Comparing nanobody variants against a barstar domain-containing protein

This site asked a binder to handle several kinds of chemistry at once: a helix mixing hydrophobic and charged side chains, a strand with backbone groups available for hydrogen bonding, and loops bearing acidic residues. The target was a barstar (barnase inhibitor) domain-containing protein from Flavobacteriaceae. Every structure and binding outcome described here was computed rather than measured.

Target sequence: MKDKPISKNSKRKIFINGNICHNREDFWNAYTKEIDPESAKHFGKNLDAFNDAISAAGPGYPGECTIEITGTENLNKIFGTENFQYIIELLTKADFVDLITQEN

Starting nanobody (VHH): ELQLVESGGGLVQAGGSLTVSCAASGSGYRIYKEGWSRQAPGKERELVAEIGAQGRINYADTVKGRFTISRDNAKNTLYLQMNSLKPEDTAMYYCAAEALNMRTFVISTYWGQGTQVTVSG

Predicted starting complex, target first:
Amino acid sequence: MKDKPISKNSKRKIFINGNICHNREDFWNAYTKEIDPESAKHFGKNLDAFNDAISAAGPGYPGECTIEITGTENLNKIFGTENFQYIIELLTKADFVDLITQEN
Amino acid sequence: ELQLVESGGGLVQAGGSLTVSCAASGSGYRIYKEGWSRQAPGKERELVAEIGAQGRINYADTVKGRFTISRDNAKNTLYLQMNSLKPEDTAMYYCAAEALNMRTFVISTYWGQGTQVTVSG
Repeated sequence: MKDKPISKNSKRKIFINGNICHNREDFWNAYTKEIDPESAKHFGKNLDAFNDAISAAGPGYPGECTIEITGTENLNKIFGTENFQYIIELLTKADFVDLITQEN
Repeated sequence: ELQLVESGGGLVQAGGSLTVSCAASGSGYRIYKEGWSRQAPGKERELVAEIGAQGRINYADTVKGRFTISRDNAKNTLYLQMNSLKPEDTAMYYCAAEALNMRTFVISTYWGQGTQVTVSG
């Protein structure tokens, strides 16, 4: 059906609960909690740093993974539509990431 | 709603070749991963091939070297070229796409109705 993924998820899973985020920093902190601590240590916790991490394997690079993000409605309000769209598109274009999202 | 329609299935002799196609239609969605799965009678659906947004391709071990996935962006069509077909390739072949709804940013997987491939001999 519509919600079944193309392939079974066998990759390491990263979960970000956007429903409990109050601001952008909460999102970045939730993300960094789920990745390698050494990589997280140097991650800049902003959109430019995230672009470097995803697009160029810079600090914050998550490796091969499945990322599940819930609460995308709340996150869209926190970041604004342009910035949240930017985050989502970075992840969807990264072939090493399987992305799952839910509005709540 | 994003719609996927498969075509090109049929009956073919073992050792033969067949291409199946999947036409995607709909507005307001951005497809970022596509693939083919198959389901034989009495078996679970299994991944055959997938292609990502930047062209990363994965094949099931059982079809590697014999099947080729490709995409024609101008025609918005996904292909699976199947060569050296075997009776065990007999299955209903399903096209799938993972797509972002550009209004809600919800990602969903969309499946076609399937096209039957039967390999005899």

Residues are numbered sequentially along each chain, not by an antibody scheme, and belong to the nanobody unless assigned to the target. Each candidate was made from the current lead, the best design up to that point, and compared with it.

1. The first candidate carried A97M in CDR3, where the alanine only grazed target I6. Predicted engagement with the target remained about steady, so the starting design stayed the lead. Methionine made the same marginal contact, suggesting that its extra length found nothing useful to cover.

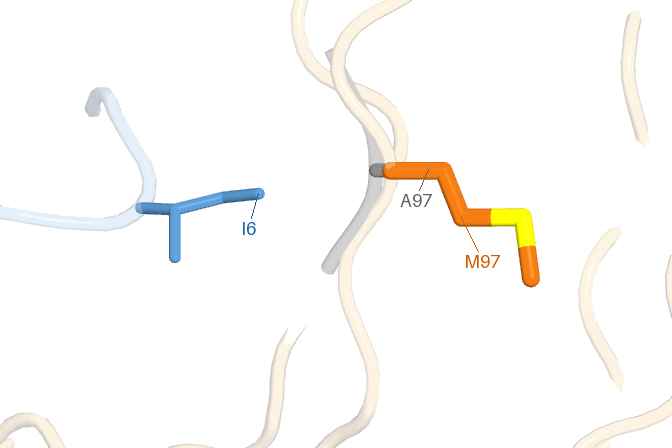
A97M beside target I6, with the old side chain in gray, the new one in orange and the target in blue. In every panel, a dashed line is a polar contact in that particular model; the text counts only contacts that most of the models share.

2. R30L+E98Y changed two charged residues. In CDR1, R30 formed a salt bridge with target E89 but lay near the positive target K93. In CDR3, E98 rested against target I6 and hydrogen-bonded to its backbone. Benchmarked against the current lead, the candidate ranked lower for predicted binding and was dropped. No reliable complex emerged, so contacts could not explain the loss or assign it to either mutation.

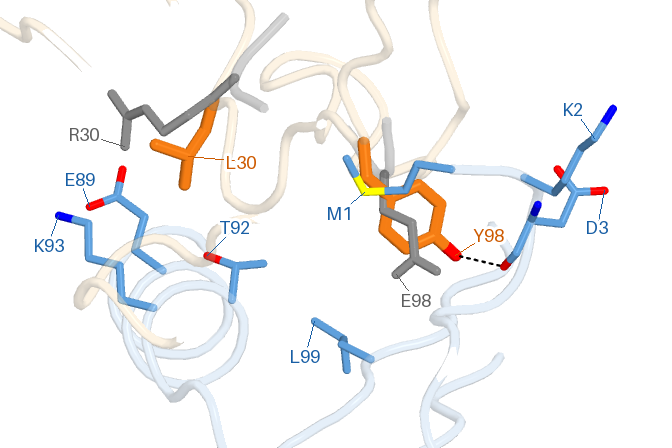
R30L+E98Y with target residues including D3, E89, T92, K93 and L99.

3. Y32Q replaced a CDR1 tyrosine that leaned on target T92 and hydrogen-bonded to the backbone of target L99. Of the two designs, the better predicted binder was the variant, which became the lead. Glutamine kept the hydrogen bond and added packing against target L99. Elsewhere, M102 reached target E89, while Q54 lost its bond to the target K93 backbone and F105 lost touch with target T81. A slimmer, flexible polar group may have fitted the strand more comfortably.

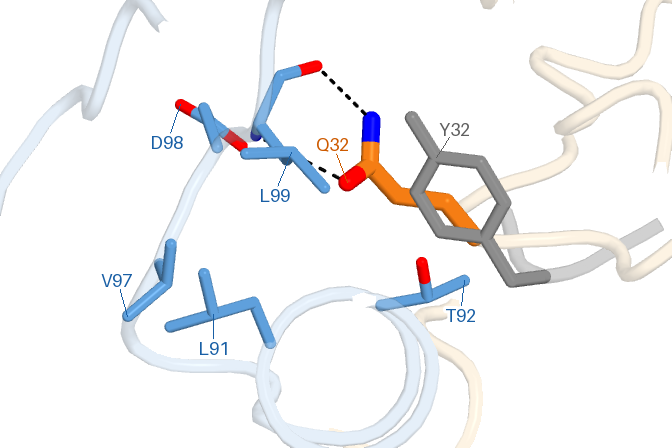
Y32Q with target L91, T92, V97, D98 and L99.

4. R56H altered a CDR2 arginine that formed a salt bridge with target E64, close to the like-charged target K11. It also held target D95 through packing and a backbone hydrogen bond. Incorporating histidine was predicted to reduce affinity sharply, and the lead stood. The complex could not be modelled with confidence, but a shorter, mostly neutral side chain would probably forfeit the salt bridge.

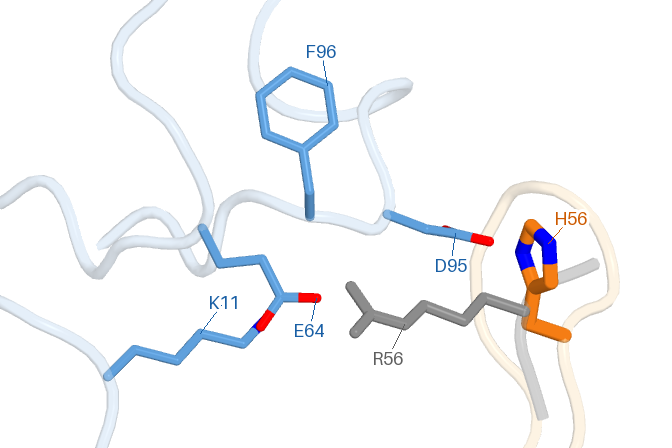
R56H with target K11, E64, D95 and F96.

5. R56Y put tyrosine in place of the same arginine, the partner of target E64 and D95. In the prediction, this made the nanobody bind far worse, and arginine stayed. Again there was no dependable pose. A rigid, uncharged ring plausibly matched neither the flexibility nor the electrostatic attraction of arginine.

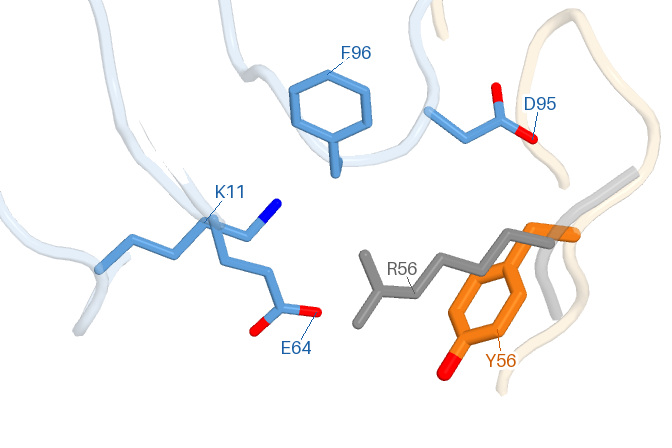
R56Y with target K11, E64, D95 and F96.

6. M102K exchanged a CDR3 methionine lying against target Q85 and E89. Modelled engagement was essentially unchanged, and the lead was kept. Lysine only brushed target E89, while R30 gained packing there. No new salt bridge appeared, a reminder that nearby opposite charges do not necessarily pair.

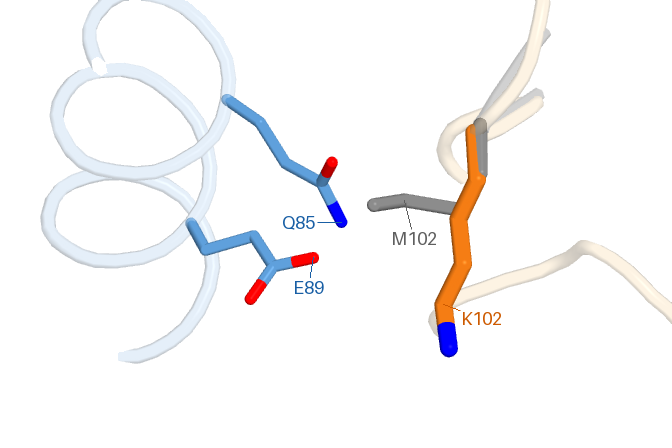
M102K beside target Q85 and E89.

7. R56L placed an aliphatic side chain where arginine met target E64 and D95. Against the current lead, it ranked lower for computed binding and was set aside. Leucine preserved the packing and backbone bond to target D95 but lost the salt bridge. That attraction apparently outweighed any repulsion from target K11, consistent with all three replacements, although leucine cost less than the rings.

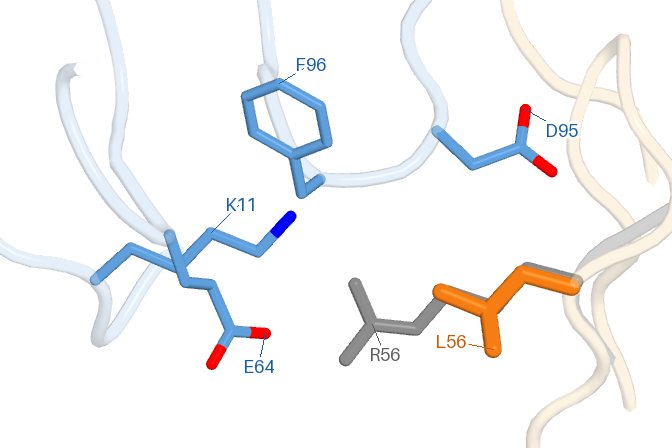
R56L with target K11, E64, D95 and F96.

8. G55T added a side chain to a CDR2 glycine whose backbone hydrogen-bonded to target D95. Of the two designs, the current lead was by far the better predicted binder and was retained. The variant could not be placed reliably. Threonine branches right next to the backbone, which may have strained this loop.

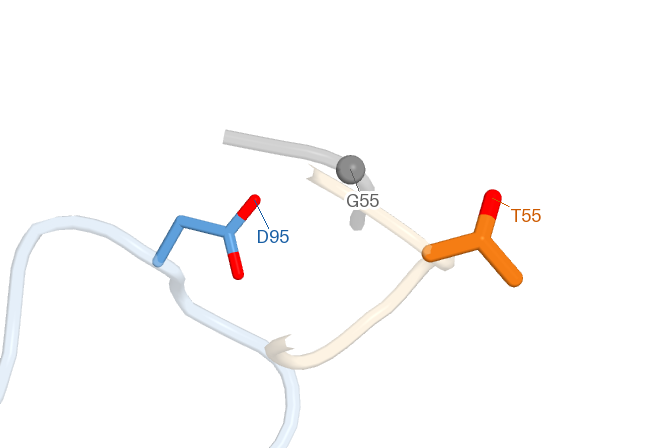
G55T beside target D95.

9. I31E+F105H changed CDR1 and CDR3 together. I31 scarcely reached target T92, whereas F105 nestled against target F84, Q85 and I88 and made a backbone hydrogen bond with target T101. Incorporating the pair was expected to reduce affinity greatly, and it was rejected. No trustworthy pose resulted. Putting polar histidine against a largely hydrophobic patch was one plausible cause, but the new charge could also have contributed.

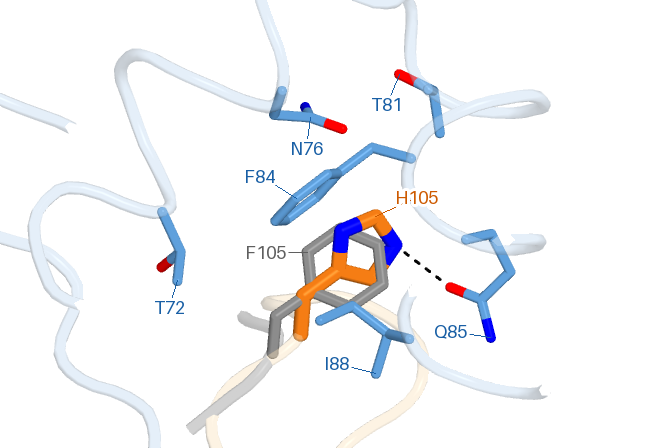
F105H with target T72, N76, T81, F84, Q85 and I88.

10. M102T+I107H replaced two CDR3 residues. M102 touched target Q85 and E89, and I107 lay across target L99 and T101, with a backbone hydrogen bond to the latter. Together the mutations made predicted binding far worse, leaving the lead in place. With the pose uncertain, the cause stayed unresolved, though lost helix packing or an awkward ring beside the strand might have played a part.

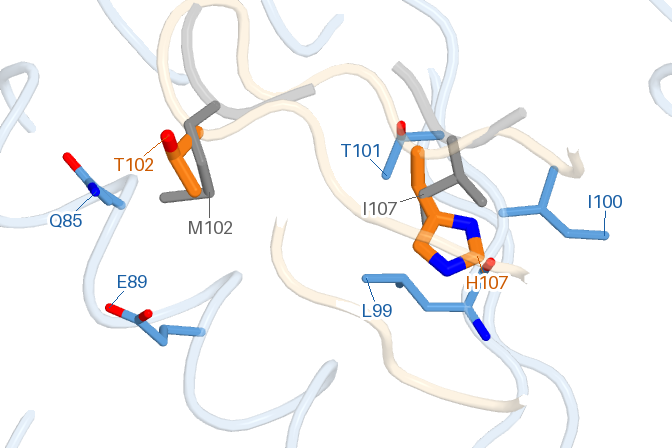
M102T+I107H with target Q85, E89, L99, I100 and T101.

11. R30L alone removed the arginine that paired with target E89, rested on target T92 and sat near target K93. Predicted engagement intensified, and this candidate became the lead. Leucine packed against all three residues, so nonpolar contact and relief from repulsion probably repaid the lost salt bridge. This pointed to E98Y as the liability in candidate 2, although that design also lacked Y32Q.

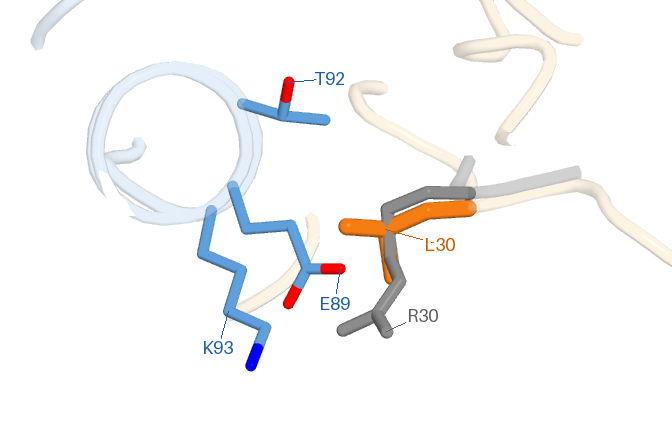
R30L with target E89, T92 and K93.

12. L30Y+G52R enlarged both the leucine covering target E89, T92 and K93 and a CDR2 glycine that skimmed target D95. Compared with the current lead, the candidate ranked lower for predicted binding and was discarded. Y30 no longer touched target E89. R52, however, gained a salt bridge with target D98 and bonds to the backbone of target D95 and V97, and F105 picked up target I88. These gains did not explain the decline, and neither mutation was tested alone.

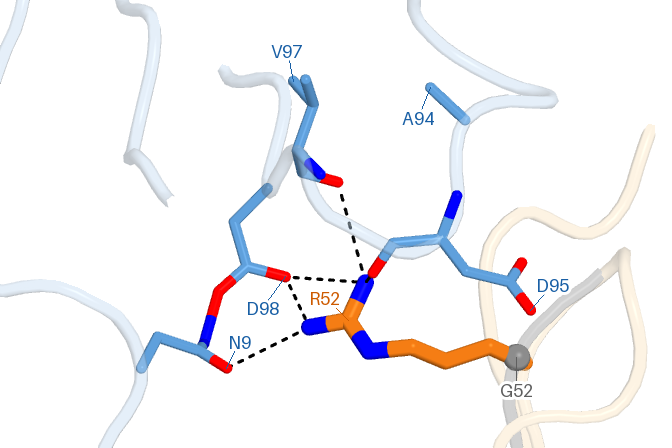
G52R with target N9, A94, D95, V97 and D98.

13. L100V+I107T shortened two CDR3 side chains. L100 contacted target I88, while I107 touched target L99 and made a backbone bond with target T101. Incorporating both was predicted to boost affinity, and they were carried forward. V100 reached target T92 as well as I88. T107 lay along target L99, I100 and T101, keeping its backbone bond and adding a side-chain bond to the target T101 backbone. Q32, K33 and T104 also gained contacts with target D98, I6 and T72, respectively. A small hydroxyl-bearing residue plausibly suited the strand, but the credit belonged to the pair.

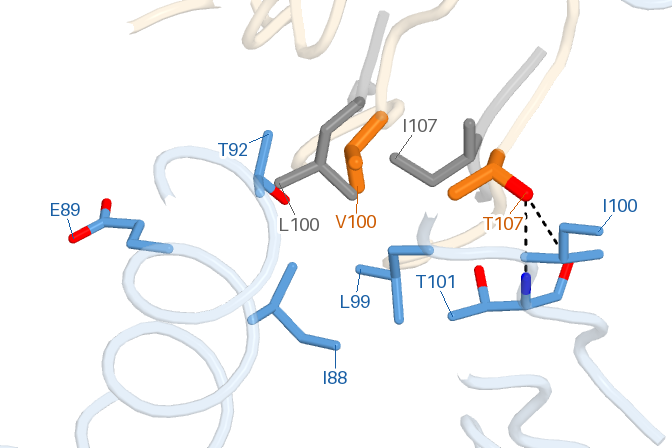
L100V+I107T with target I88, E89, T92, L99, I100 and T101.

14. F105L+T107I changed the phenylalanine seated among target N76, T81, F84, Q85 and I88, and reverted the threonine running along target L99 to T101. Of the two designs, the current lead was much the better predicted binder and stayed. Leucine lost target N76 and T81, and isoleucine could not supply the hydroxyl's hydrogen bond. Q32 traded packing for a bond to the target V97 backbone, and T104 released target T72. Either mutation, or both, could have driven the loss.

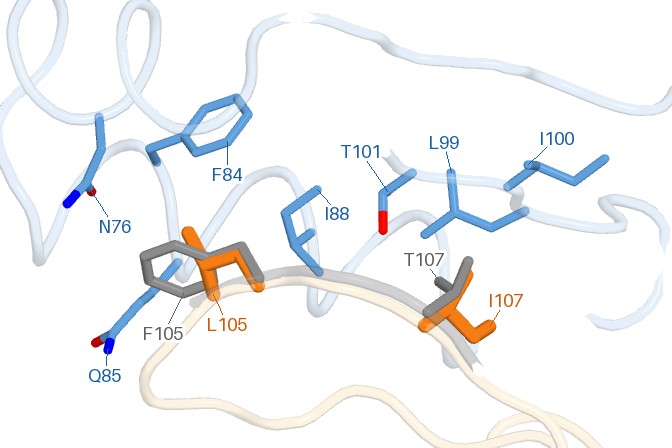
F105L+T107I with target residues including N76, F84, I88, L99 and T101.

15. I31T+G55D altered the isoleucine at the fringe of target T92 and the glycine bonded to target D95. The modelled nanobody bound about as well as before, so neither mutation was adopted. Both contacts persisted. Glycine therefore seemed dispensable at position 55, at least in this pairing, which supported branching as the difficulty with G55T.

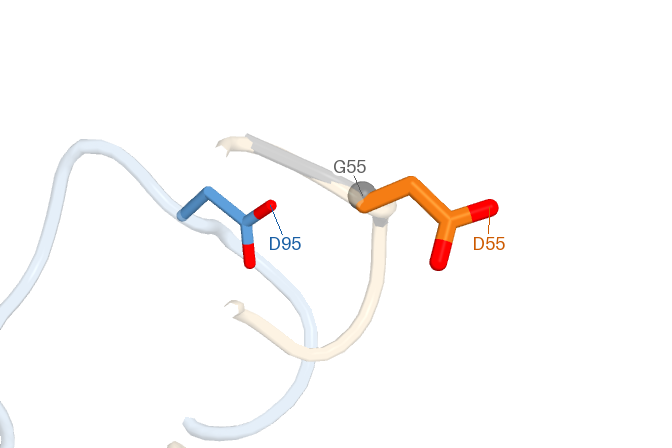
G55D beside target D95.

16. E98R reversed the charge of the glutamate that touched target I6 and bonded to its backbone. Predicted engagement held roughly steady, and the lead was unchanged. Arginine formed a salt bridge with target D3, bonded to the backbone of target K4 and L99, and lay against target P5 and I6. Meanwhile Q32, K33 and T109 lost packing with target D98, I6 and K4, respectively, which may have cancelled the gains.

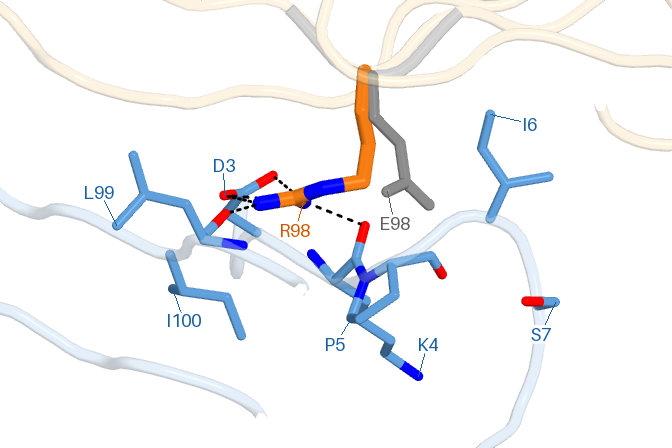
E98R with target residues including D3, K4, P5, I6 and L99.

The best design overall was candidate 13, carrying R30L+Y32Q+L100V+I107T. It ranked far above the starting nanobody for predicted binding, and its interface was modelled with confidence.

Final sequence: ELQLVESGGGLVQAGGSLTVSCAASGSGYLIQKEGWSRQAPGKERELVAEIGAQGRINYADTVKGRFTISRDNAKNTLYLQMNSLKPEDTAMYYCAAEAVNMRTFVTSTYWGQGTQVTVSG

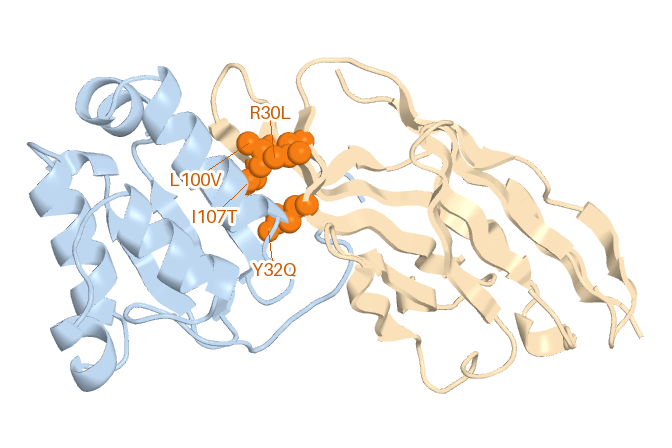
The whole final complex, with the target in pale blue, the nanobody in pale orange and the side chains that differ from the start as orange spheres.

Along the target helix, the predictions favored hydrophobic cover: leucine at binder position 30 over target E89, T92 and K93, with V100, M102 and the aromatic F105 further along. Beside the target strand they favored modestly sized polar residues that bond to backbone, Q32 and T107, although T107 was only ever changed alongside another position. In CDR2 they favored a long, positive R56 for target E64, and a loop backbone able to hold target D95. K33 paired with target D98, while E98, T109 and W111 held the target's N-terminal segment.

The changes to avoid were neutral replacements for R56, especially rings, and threonine at position 55. Evidence from paired mutations also argued, less firmly, against replacing F105 or introducing H107, Y98, or Y30 with R52. An added salt bridge was not in itself enough to improve predicted binding.